The binder covered a surface formed mainly by two stretches of β-strand, where exposed hydrophobic side chains and backbone groups lay among charged residues. This surface belonged to an Fe2OG dioxygenase domain-containing protein from a viral metagenome. All structures and binding outcomes here were predictions, with no measurements behind them.

Target: MDSFIVKVKDKVKNQNNNKNINNKIRVLETKNSFLDIYDLSQDENFKNLVKSSVKETTPLLNIKPEIVVYGKKRNQNRDIGFFSNTSIGYKYSGQLAKSIKLTKSTKLLLEYINYKFNANFNGILINKYNDGKESIGKHSDDESCLGNVGVMAISFGAVRKFRIKDKFTGSKQLDLDTKNYSIIHMGGNFQKEFTHEIPIESKVKTARWSLTFRHHTE

Starting 70-residue minibinder: MSDVQISIIRAMVEHLERIDRGEDLRINFRLDADDPADGEAEELLKNANDPETRREAIAALRALLRRAER

The predicted pose of the binder on its target:
């Protein structure tokens, strides 16, 4: 009896395990910070959830939403939506973008990510860059996050540069490609030590989405 | 290696070459090989973080990339 149960557990463990799902690479490590990349391009359930989530949410995004910076009105250079059933919204430059309700597929995707990475994310920030003329400048996701989980960003669509700079010196550290169905996991004190951005790449003619998983206390 | 892994390792090698040229950059690299087949890349990245073995490790990583891209 006990040997049969152990054999069944070993099969399930070998077929469905966190150790084998994602060929993880630690791209950056300092004493207190890390950036990991996971490749989920072989996970058909994940890919289907991402595609359905993008299809459902794209019509709901705020198109180049207006923001006030240093007393001046400007439009953000991308389409943006924050999706959550429990958070009031996402703050950018001290201004609240109210939450949109999770769609059917984003709810399933959130549950899938939380299960797969043993996390408690409650919101998905979606950025759409319609082409390479659209961008986000250097920033940190320095709101309250889970200490040891951090922020996870799914890439979908066109490959864009993900540029990492030292936060204090401004020195460019790395340019990473945002490969389709990959996840960038920024953890530890990454947001205190580095900035990240999606620079303009005029040769890119097609759209890129990021789906960034976060934990919001409010 | 997957296309994602190849892309990442290429970016790491470019960064390591900048360090070897004397740029003051603060990133160390590590591959946590969950798959034993990735052990060569893991060891080479470990050696590339060491100034004494960096140039040889970079050259070997370039060779690994060429083999993986065939």
């Amino acid at each position: 009896m006990d040997s049969f149960i152990v054999k069944v557990k070993d099969k399930v463990k070998n077929q469905n395990n966190n150790k084998n799902i994602n060929n993880k690479i630690r791209v950056l490590e300092t004493k207190n910070s890390f950036l990991d990349i996971y490749d989920l391009s072989q996970d058909e359930n994940f890919k289907n959830l991402v595609k359905s989530s993008v299809k459902e949410t794209t019509p709901l995004l705020n198109i180049k939403p207006e923001i006030v910076v240093y007393g001046k009105k400007r439009n953000q250079n991308r389409d943006i939506g924050f999706f959550s059933n429990t958070s009031i919204g996402y703050k950018y430059s001290g201004q609240l973008a109210k939450s949109i309700k999770l769609t059917k597929s984003t709810k399933l995707l959130l549950e899938y990510i939380n299960y797969k990475f043993n996390a408690n994310f409650n919101g998905i920030l979606i950025n759409k860059y319609n082409d390479g003329k659209e961008s986000i400048g250097k920033h940190s996701d320095d709101e309250s996050c889970l200490g040891n989980v951090g922020v996870m960003a799914i890439s979908f669509g066109a490959v864009r540069k993900f540029r990492i700079k030292d936060k204090f010196t401004g020195s460019k550290q790395l340019d990473l490609d945002t490969k389709n169905y990959s996840i960038i996991h920024m953890g530890g004190n990454f947001q205190k030590e580095f900035t990240h951005e999606i620079p303009i790449e005029s040769k890119v003619k097609t759209a890129r989405w990021s789906l960034t998983f976060r934990h919001h206390t409010e | 290696m997957s296309d994602v892994q190849i892309s990442i390792i290429r970016a790491m090698v470019e960064h390591l070459e900048r360090i070897d040229r004397g740029e003051d950059l603060r990133i160390n690299f590590r591959l946590d090989a969950d798959d034993p087949a990735d052990g060569e890349a893991e060891e080479l990245l470990k050696n590339a973080n060491d100034p004494e073995t960096r140039r040889e490790a970079i050259a070997a990583l370039r060779a690994l990339l060429r083999r993986a891209e065939r």

The binder's first helix lay across target I25, V27 and I37 and reached target Q173 and L174. The following loop and strand paired with the target's backbone at E29 and R26. Each mutant was made from, and compared with, the best design so far, called the template. The starting design was the first template.

## Mutant 1: Q5I/L25P

Q5I/L25P had a strongly negative predicted effect. Binder Q5 had rested against target I25, while loop residue L25 had only grazed target S171, K172 and Q173. The mutant could not be placed reliably on the target. Proline restricts the backbone and may have distorted the loop, but neither mutation was tested alone.

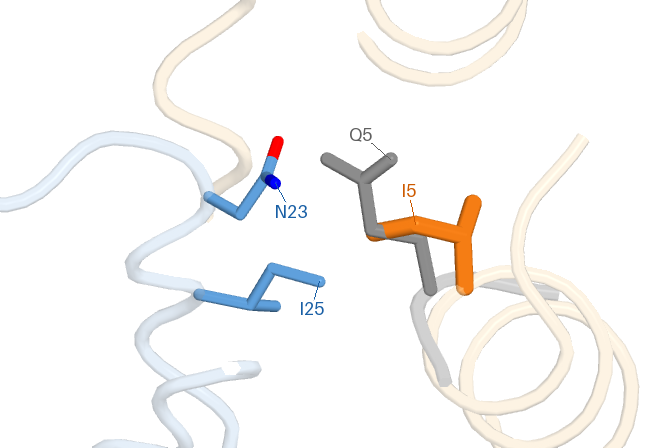
Q5I near target N23 and I25, with the old side chain gray, the new one orange and target residues blue. In every panel, a dashed line is a polar contact in that particular model; a bond that most other predictions lack is treated as absent in the text.

## Mutant 2: R18Q/L31M

With R18Q/L31M, predicted affinity decreased sharply. Binder R18, in the first helix, had hydrogen-bonded to the backbone of target K172, and strand residue L31 had met target I25. No dependable binding arrangement emerged. Glutamine has less reach than arginine, and methionine is more flexible than leucine, so either might have loosened a contact.

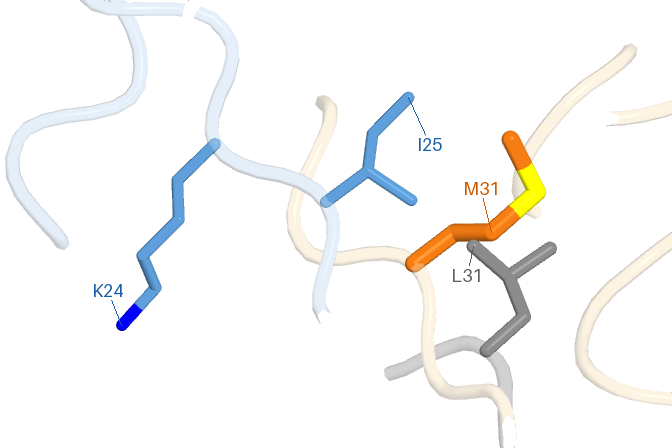
L31M beside target K24 and I25.

## Mutant 3: R26K

R26K made the modelled interaction much weaker. From its loop, binder R26 had formed salt bridges with target D166 and E193, whereas lysine left the binder's placement uncertain. Positive charge alone was therefore insufficient. Arginine's broad guanidinium group was probably better able to span both carboxylates.

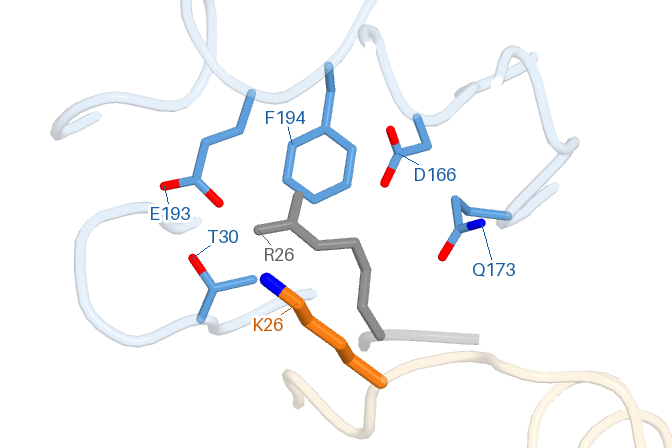
R26K laid onto the template's pose, near target D166, E193 and F194.

## Mutant 4: I27H/N28H

I27H/N28H was far inferior by the score. In the binder's loop, I27 had packed against target L28 and Q173, and N28 had shared a backbone hydrogen bond with target E29. The new contacts could not be assigned. A polar ring may have fitted poorly in place of isoleucine, though the two mutations were not separated.

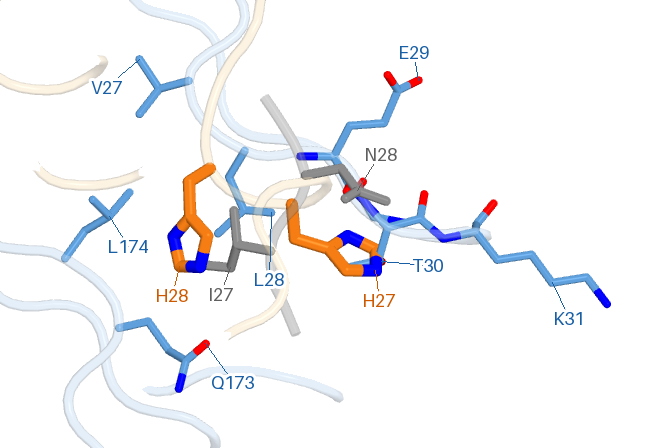
I27H/N28H overlaid on the template's pose, with target L28, E29 and Q173.

## Mutant 5: V4A

V4A was predicted to diminish binding greatly. Binder V4, near the start of the first helix, had nestled against target D39 and K179, and the mutant found no convincing pose. Even charged residues offer carbon atoms for packing, and alanine was probably too small to reach them.

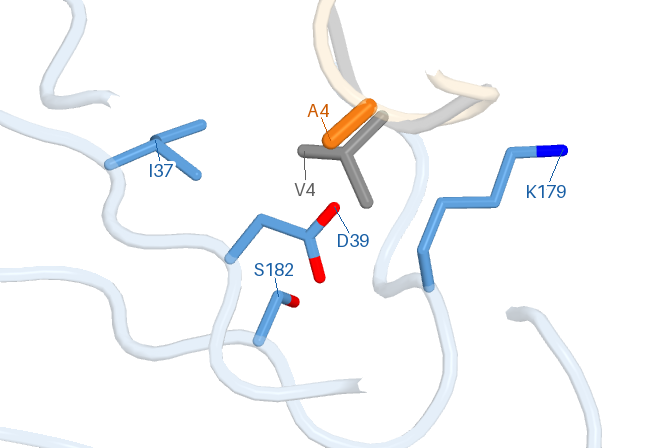
V4A on the template's pose, near target I37, D39 and K179.

## Mutant 6: I8R/R30E

For I8R/R30E, the predicted effect was large and negative. Binder I8 had sat on target I25, V27 and I37. Binder R30 had paired with the backbone of target R26, despite their like charges, and formed a salt bridge with target E29.

The mutant's position was unresolved. Glutamate could have relieved one repulsion only to create another with target E29, while arginine at binder position 8 would have brought bulk and charge onto a hydrophobic patch.

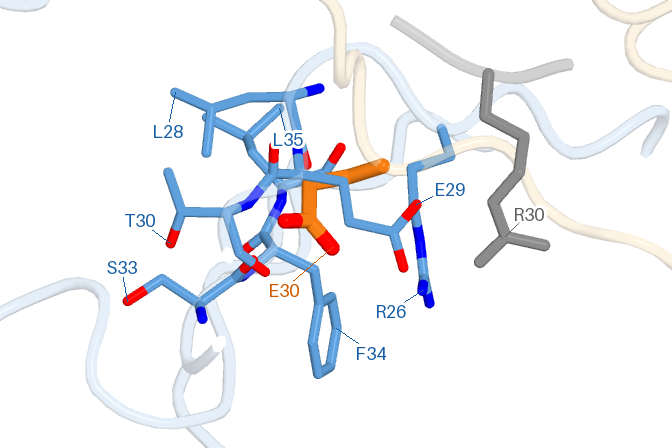
R30E superimposed on the template's pose, with target R26, L28 and E29.

## Mutant 7: I8D/M12E

The modelled interaction became far weaker with I8D/M12E. Both original helix residues had touched target V27, and binder I8 had also covered target I25 and I37. No reliable complex was obtained, plausibly because burying carboxylates against hydrocarbon strips away their water without supplying polar partners.

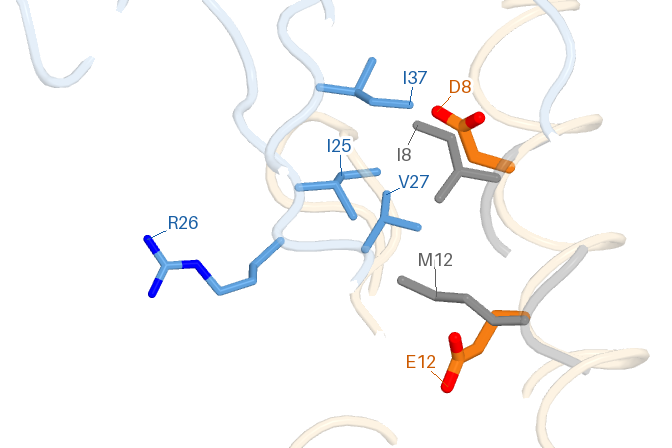
I8D/M12E laid onto the template's pose, by target I25, V27 and I37.

## Mutant 8: L25F

L25F decreased predicted affinity steeply. Binder L25 had merely brushed target S171, K172 and Q173, yet phenylalanine left the whole pose in doubt. Those light contacts did not explain so large a loss, although the ring might have crowded the binder's loop.

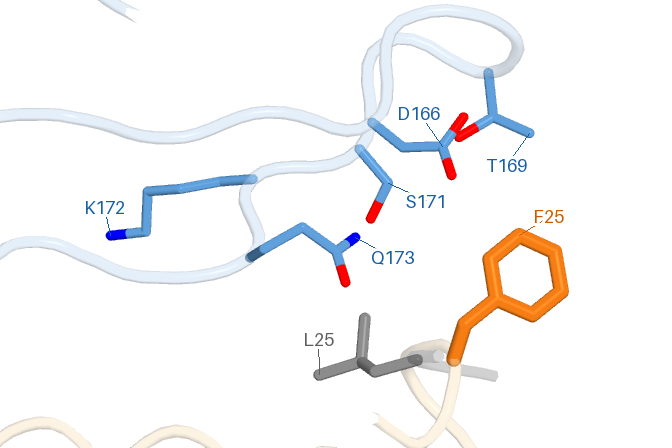
L25F near target S171, K172 and Q173.

## Mutant 9: V4H

By the score, V4H was greatly inferior. Valine's packing against target D39 and K179 gave way to an uncertain arrangement. Together with the alanine result, this suggested a site suited to a compact, branched hydrophobic residue, with little tolerance for a smaller group or a polar ring.

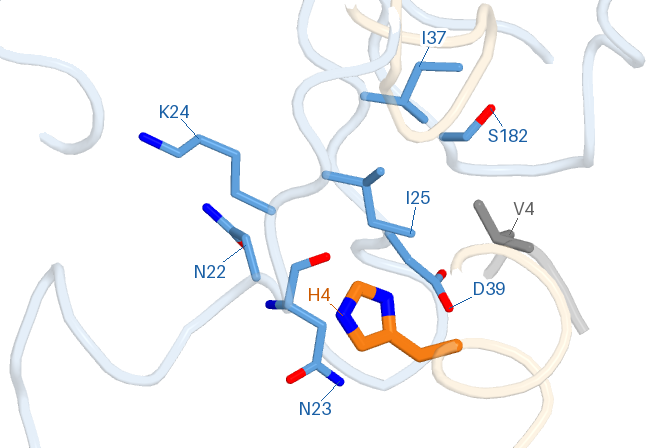
V4H overlaid on the template's pose, among target I25, I37 and D39.

## Mutant 10: R18A

R18A was predicted to diminish binding, so the starting design remained the template. Alanine could not replace the hydrogen bond from binder R18 to the backbone of target K172, and no trustworthy pose resulted. The loss, though less severe than the earlier ones, suggested that arginine helped secure this end of the helix.

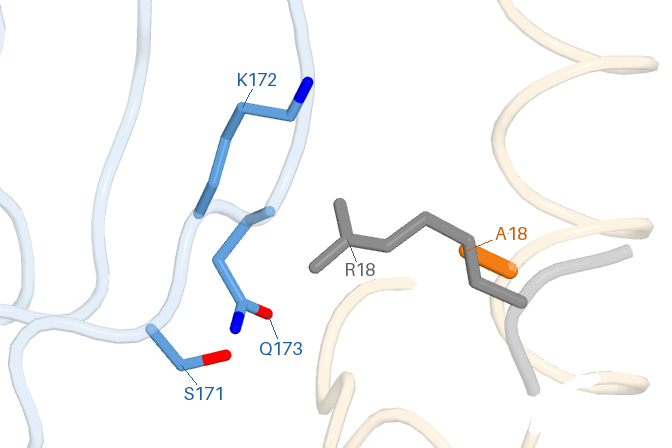
R18A beside target S171, K172 and Q173.

## Mutant 11: N28T

N28T increased predicted affinity, and this mutant became the template. Binder T28 kept the backbone hydrogen bond that asparagine had made with target E29, so the contacts offered no explanation. The β-branched threonine may have favored the extended conformation needed for strand pairing.

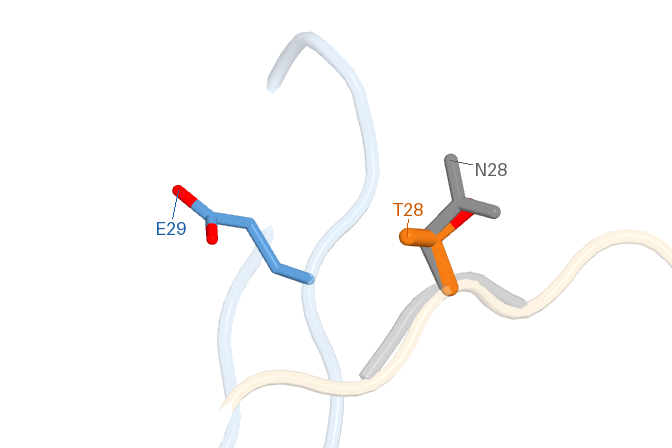
N28T next to target E29.

## Mutant 12: S7V/A11V

S7V/A11V weakened the modelled interaction severely. On the first helix, binder S7 had hydrogen-bonded to target D177, and binder A11 had lightly touched target L174, D175 and L176. The mutant had no well-defined placement. Loss of the hydroxyl, added bulk or valine's low helix propensity could each have contributed.

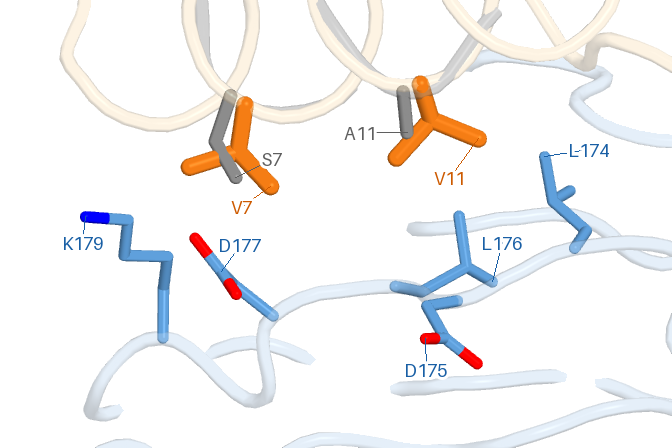
S7V/A11V on the template's pose, facing target L174, D175, L176 and D177.

## Mutant 13: I8T/T28N

The predicted effect of I8T/T28N was strongly negative. Binder I8 had covered target I25, V27 and I37, and binder T28 had paired with the backbone of target E29, but the mutant's contacts were uncertain. Restoring asparagine undid an earlier gain, and the smaller threonine at position 8 may have added a cost in that background.

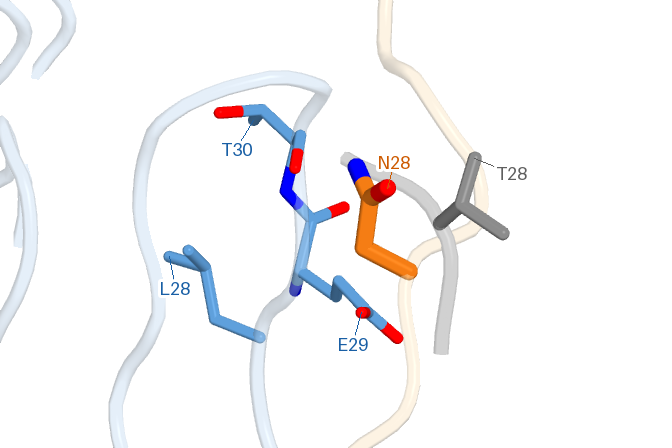
T28N laid onto the template's pose, alongside target L28, E29 and T30.

## Mutant 14: Q5L/I19V

Q5L/I19V was predicted to boost binding, and both mutations joined N28T in the template. Binder L5 packed against target I25 as glutamine had, while helix position 19 made no consistent target contact before or after. Elsewhere, binder S7 gained packing with target D177 and binder I27 with target L174, while binder H15 and I27 lost packing with target Q173.

Leucine plausibly matched the hydrophobic target I25 better, and it suits a helix more than the isoleucine tried earlier. Still, neither mutation could be credited alone.

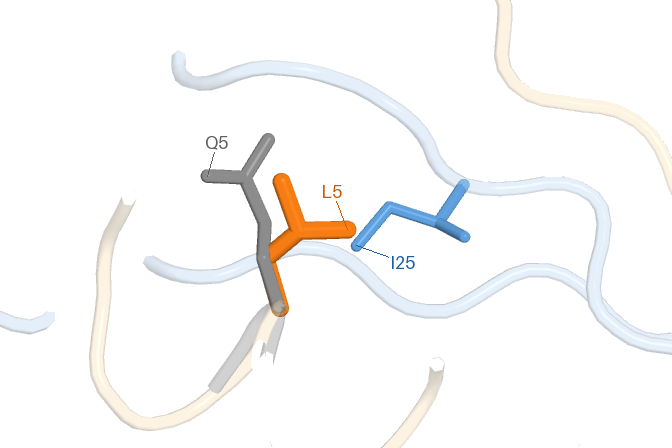
Q5L beside target I25.

## Mutant 15: H15A/L44I

Predicted affinity decreased greatly with H15A/L44I. Binder H15 had hydrogen-bonded to the backbone of target Q173 and leaned on target L174, whereas L44, in the binder's second helix, had no lasting target contact. The mutant could not be positioned with confidence. Losing the histidine ring seemed the likelier cause, though L44I might have disturbed the binder's fold.

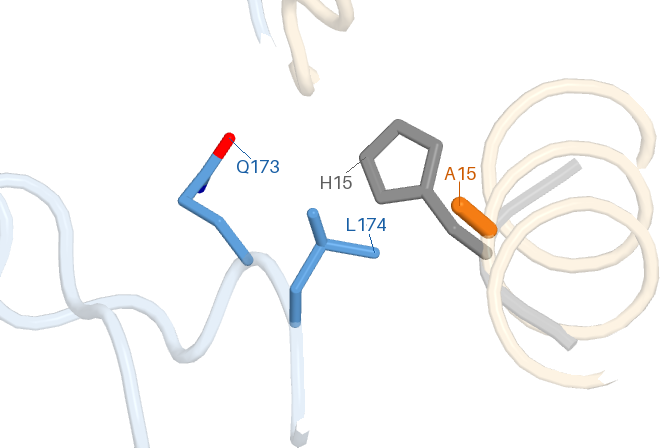
H15A superimposed on the template's pose, with target Q173 and L174.

## Mutant 16: D38Q

D38Q left predicted affinity essentially unchanged and was not carried forward. Neither side chain at this position in the binder's second helix engaged the target steadily. Binder H15 lost its packing with target L174, and binder R30 lost both its backbone bond and its like-charge proximity to target R26. These changes may have offset one another.

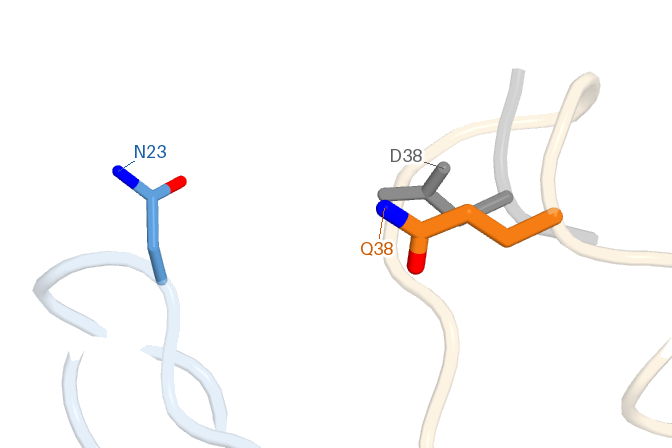
D38Q shown with target N23.

## Mutant 17: I8T/E52A

I8T/E52A was far superior by the score and became the template. Binder T8 still touched target I25 and V27 but no longer I37, and binder loop position 52 had no persistent target contact with either side chain. The contacts at these positions did not account for the gain.

I8T had also appeared in a much inferior mutant, alongside T28N. Its effect may have depended on the surrounding sequence, or E52A may have supplied the benefit indirectly.

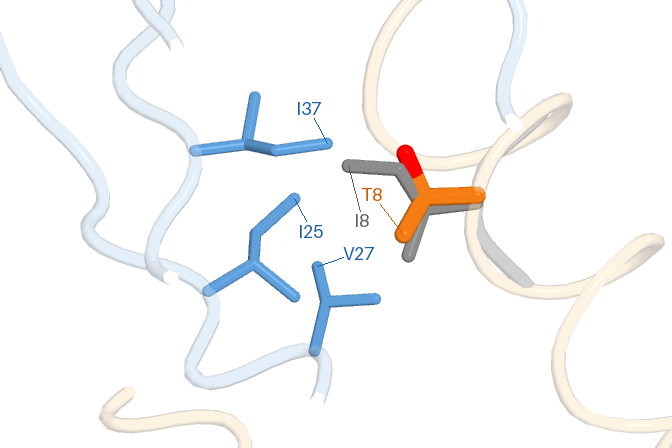
I8T with target I25, V27 and I37.

## The resulting design

The best design overall was mutant 17, which carried Q5L/I8T/I19V/N28T/E52A. Its predicted binding was far stronger than that of the starting design, and its interface was modelled with confidence.

Final sequence: MSDVLISTIRAMVEHLERVDRGEDLRITFRLDADDPADGEAEELLKNANDPATRREAIAALRALLRRAER

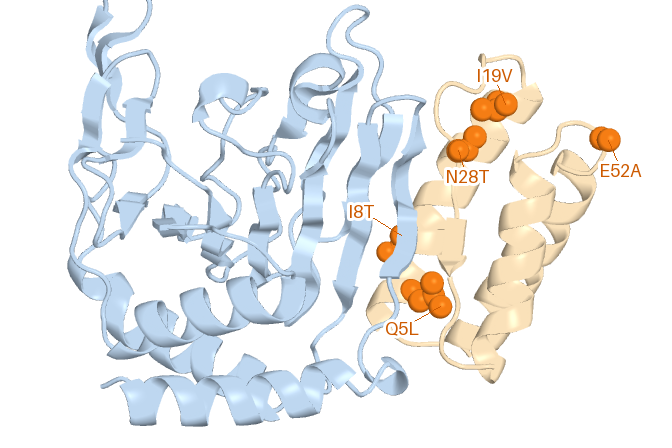
The whole final complex, with the target pale blue, the binder pale orange and side chains that differ from the start as orange spheres.

## What the target wanted from a binder

Along the binder's first helix, the predictions favored valine at position 4 against target D39 and K179, and uncharged L5, T8 and M12 over the patch formed by target I25 and V27. Small residues at binder positions 7 and 11 faced target L174 to D177, while binder H15 and R18 supplied hydrogen bonds to the target's backbone at Q173 and K172.

In the binder's loop and strand, they favored arginine at position 26 for target D166 and E193, with hydrophobic I27 and F29 covering target V27, L28, L174 and F194 between them. Threonine at binder position 28 and arginine at 30 paired with the target's backbone, and the latter also formed a salt bridge with target E29.

Single mutations gave the clearest evidence. They supported binder T28 and argued against alanine or histidine at 4, alanine at 18, phenylalanine at 25 and lysine at 26. Paired mutations warned less directly against charges at binder positions 8 and 12, valines at 7 and 11, proline or histidines in the contact loop, and removal of the H15 ring.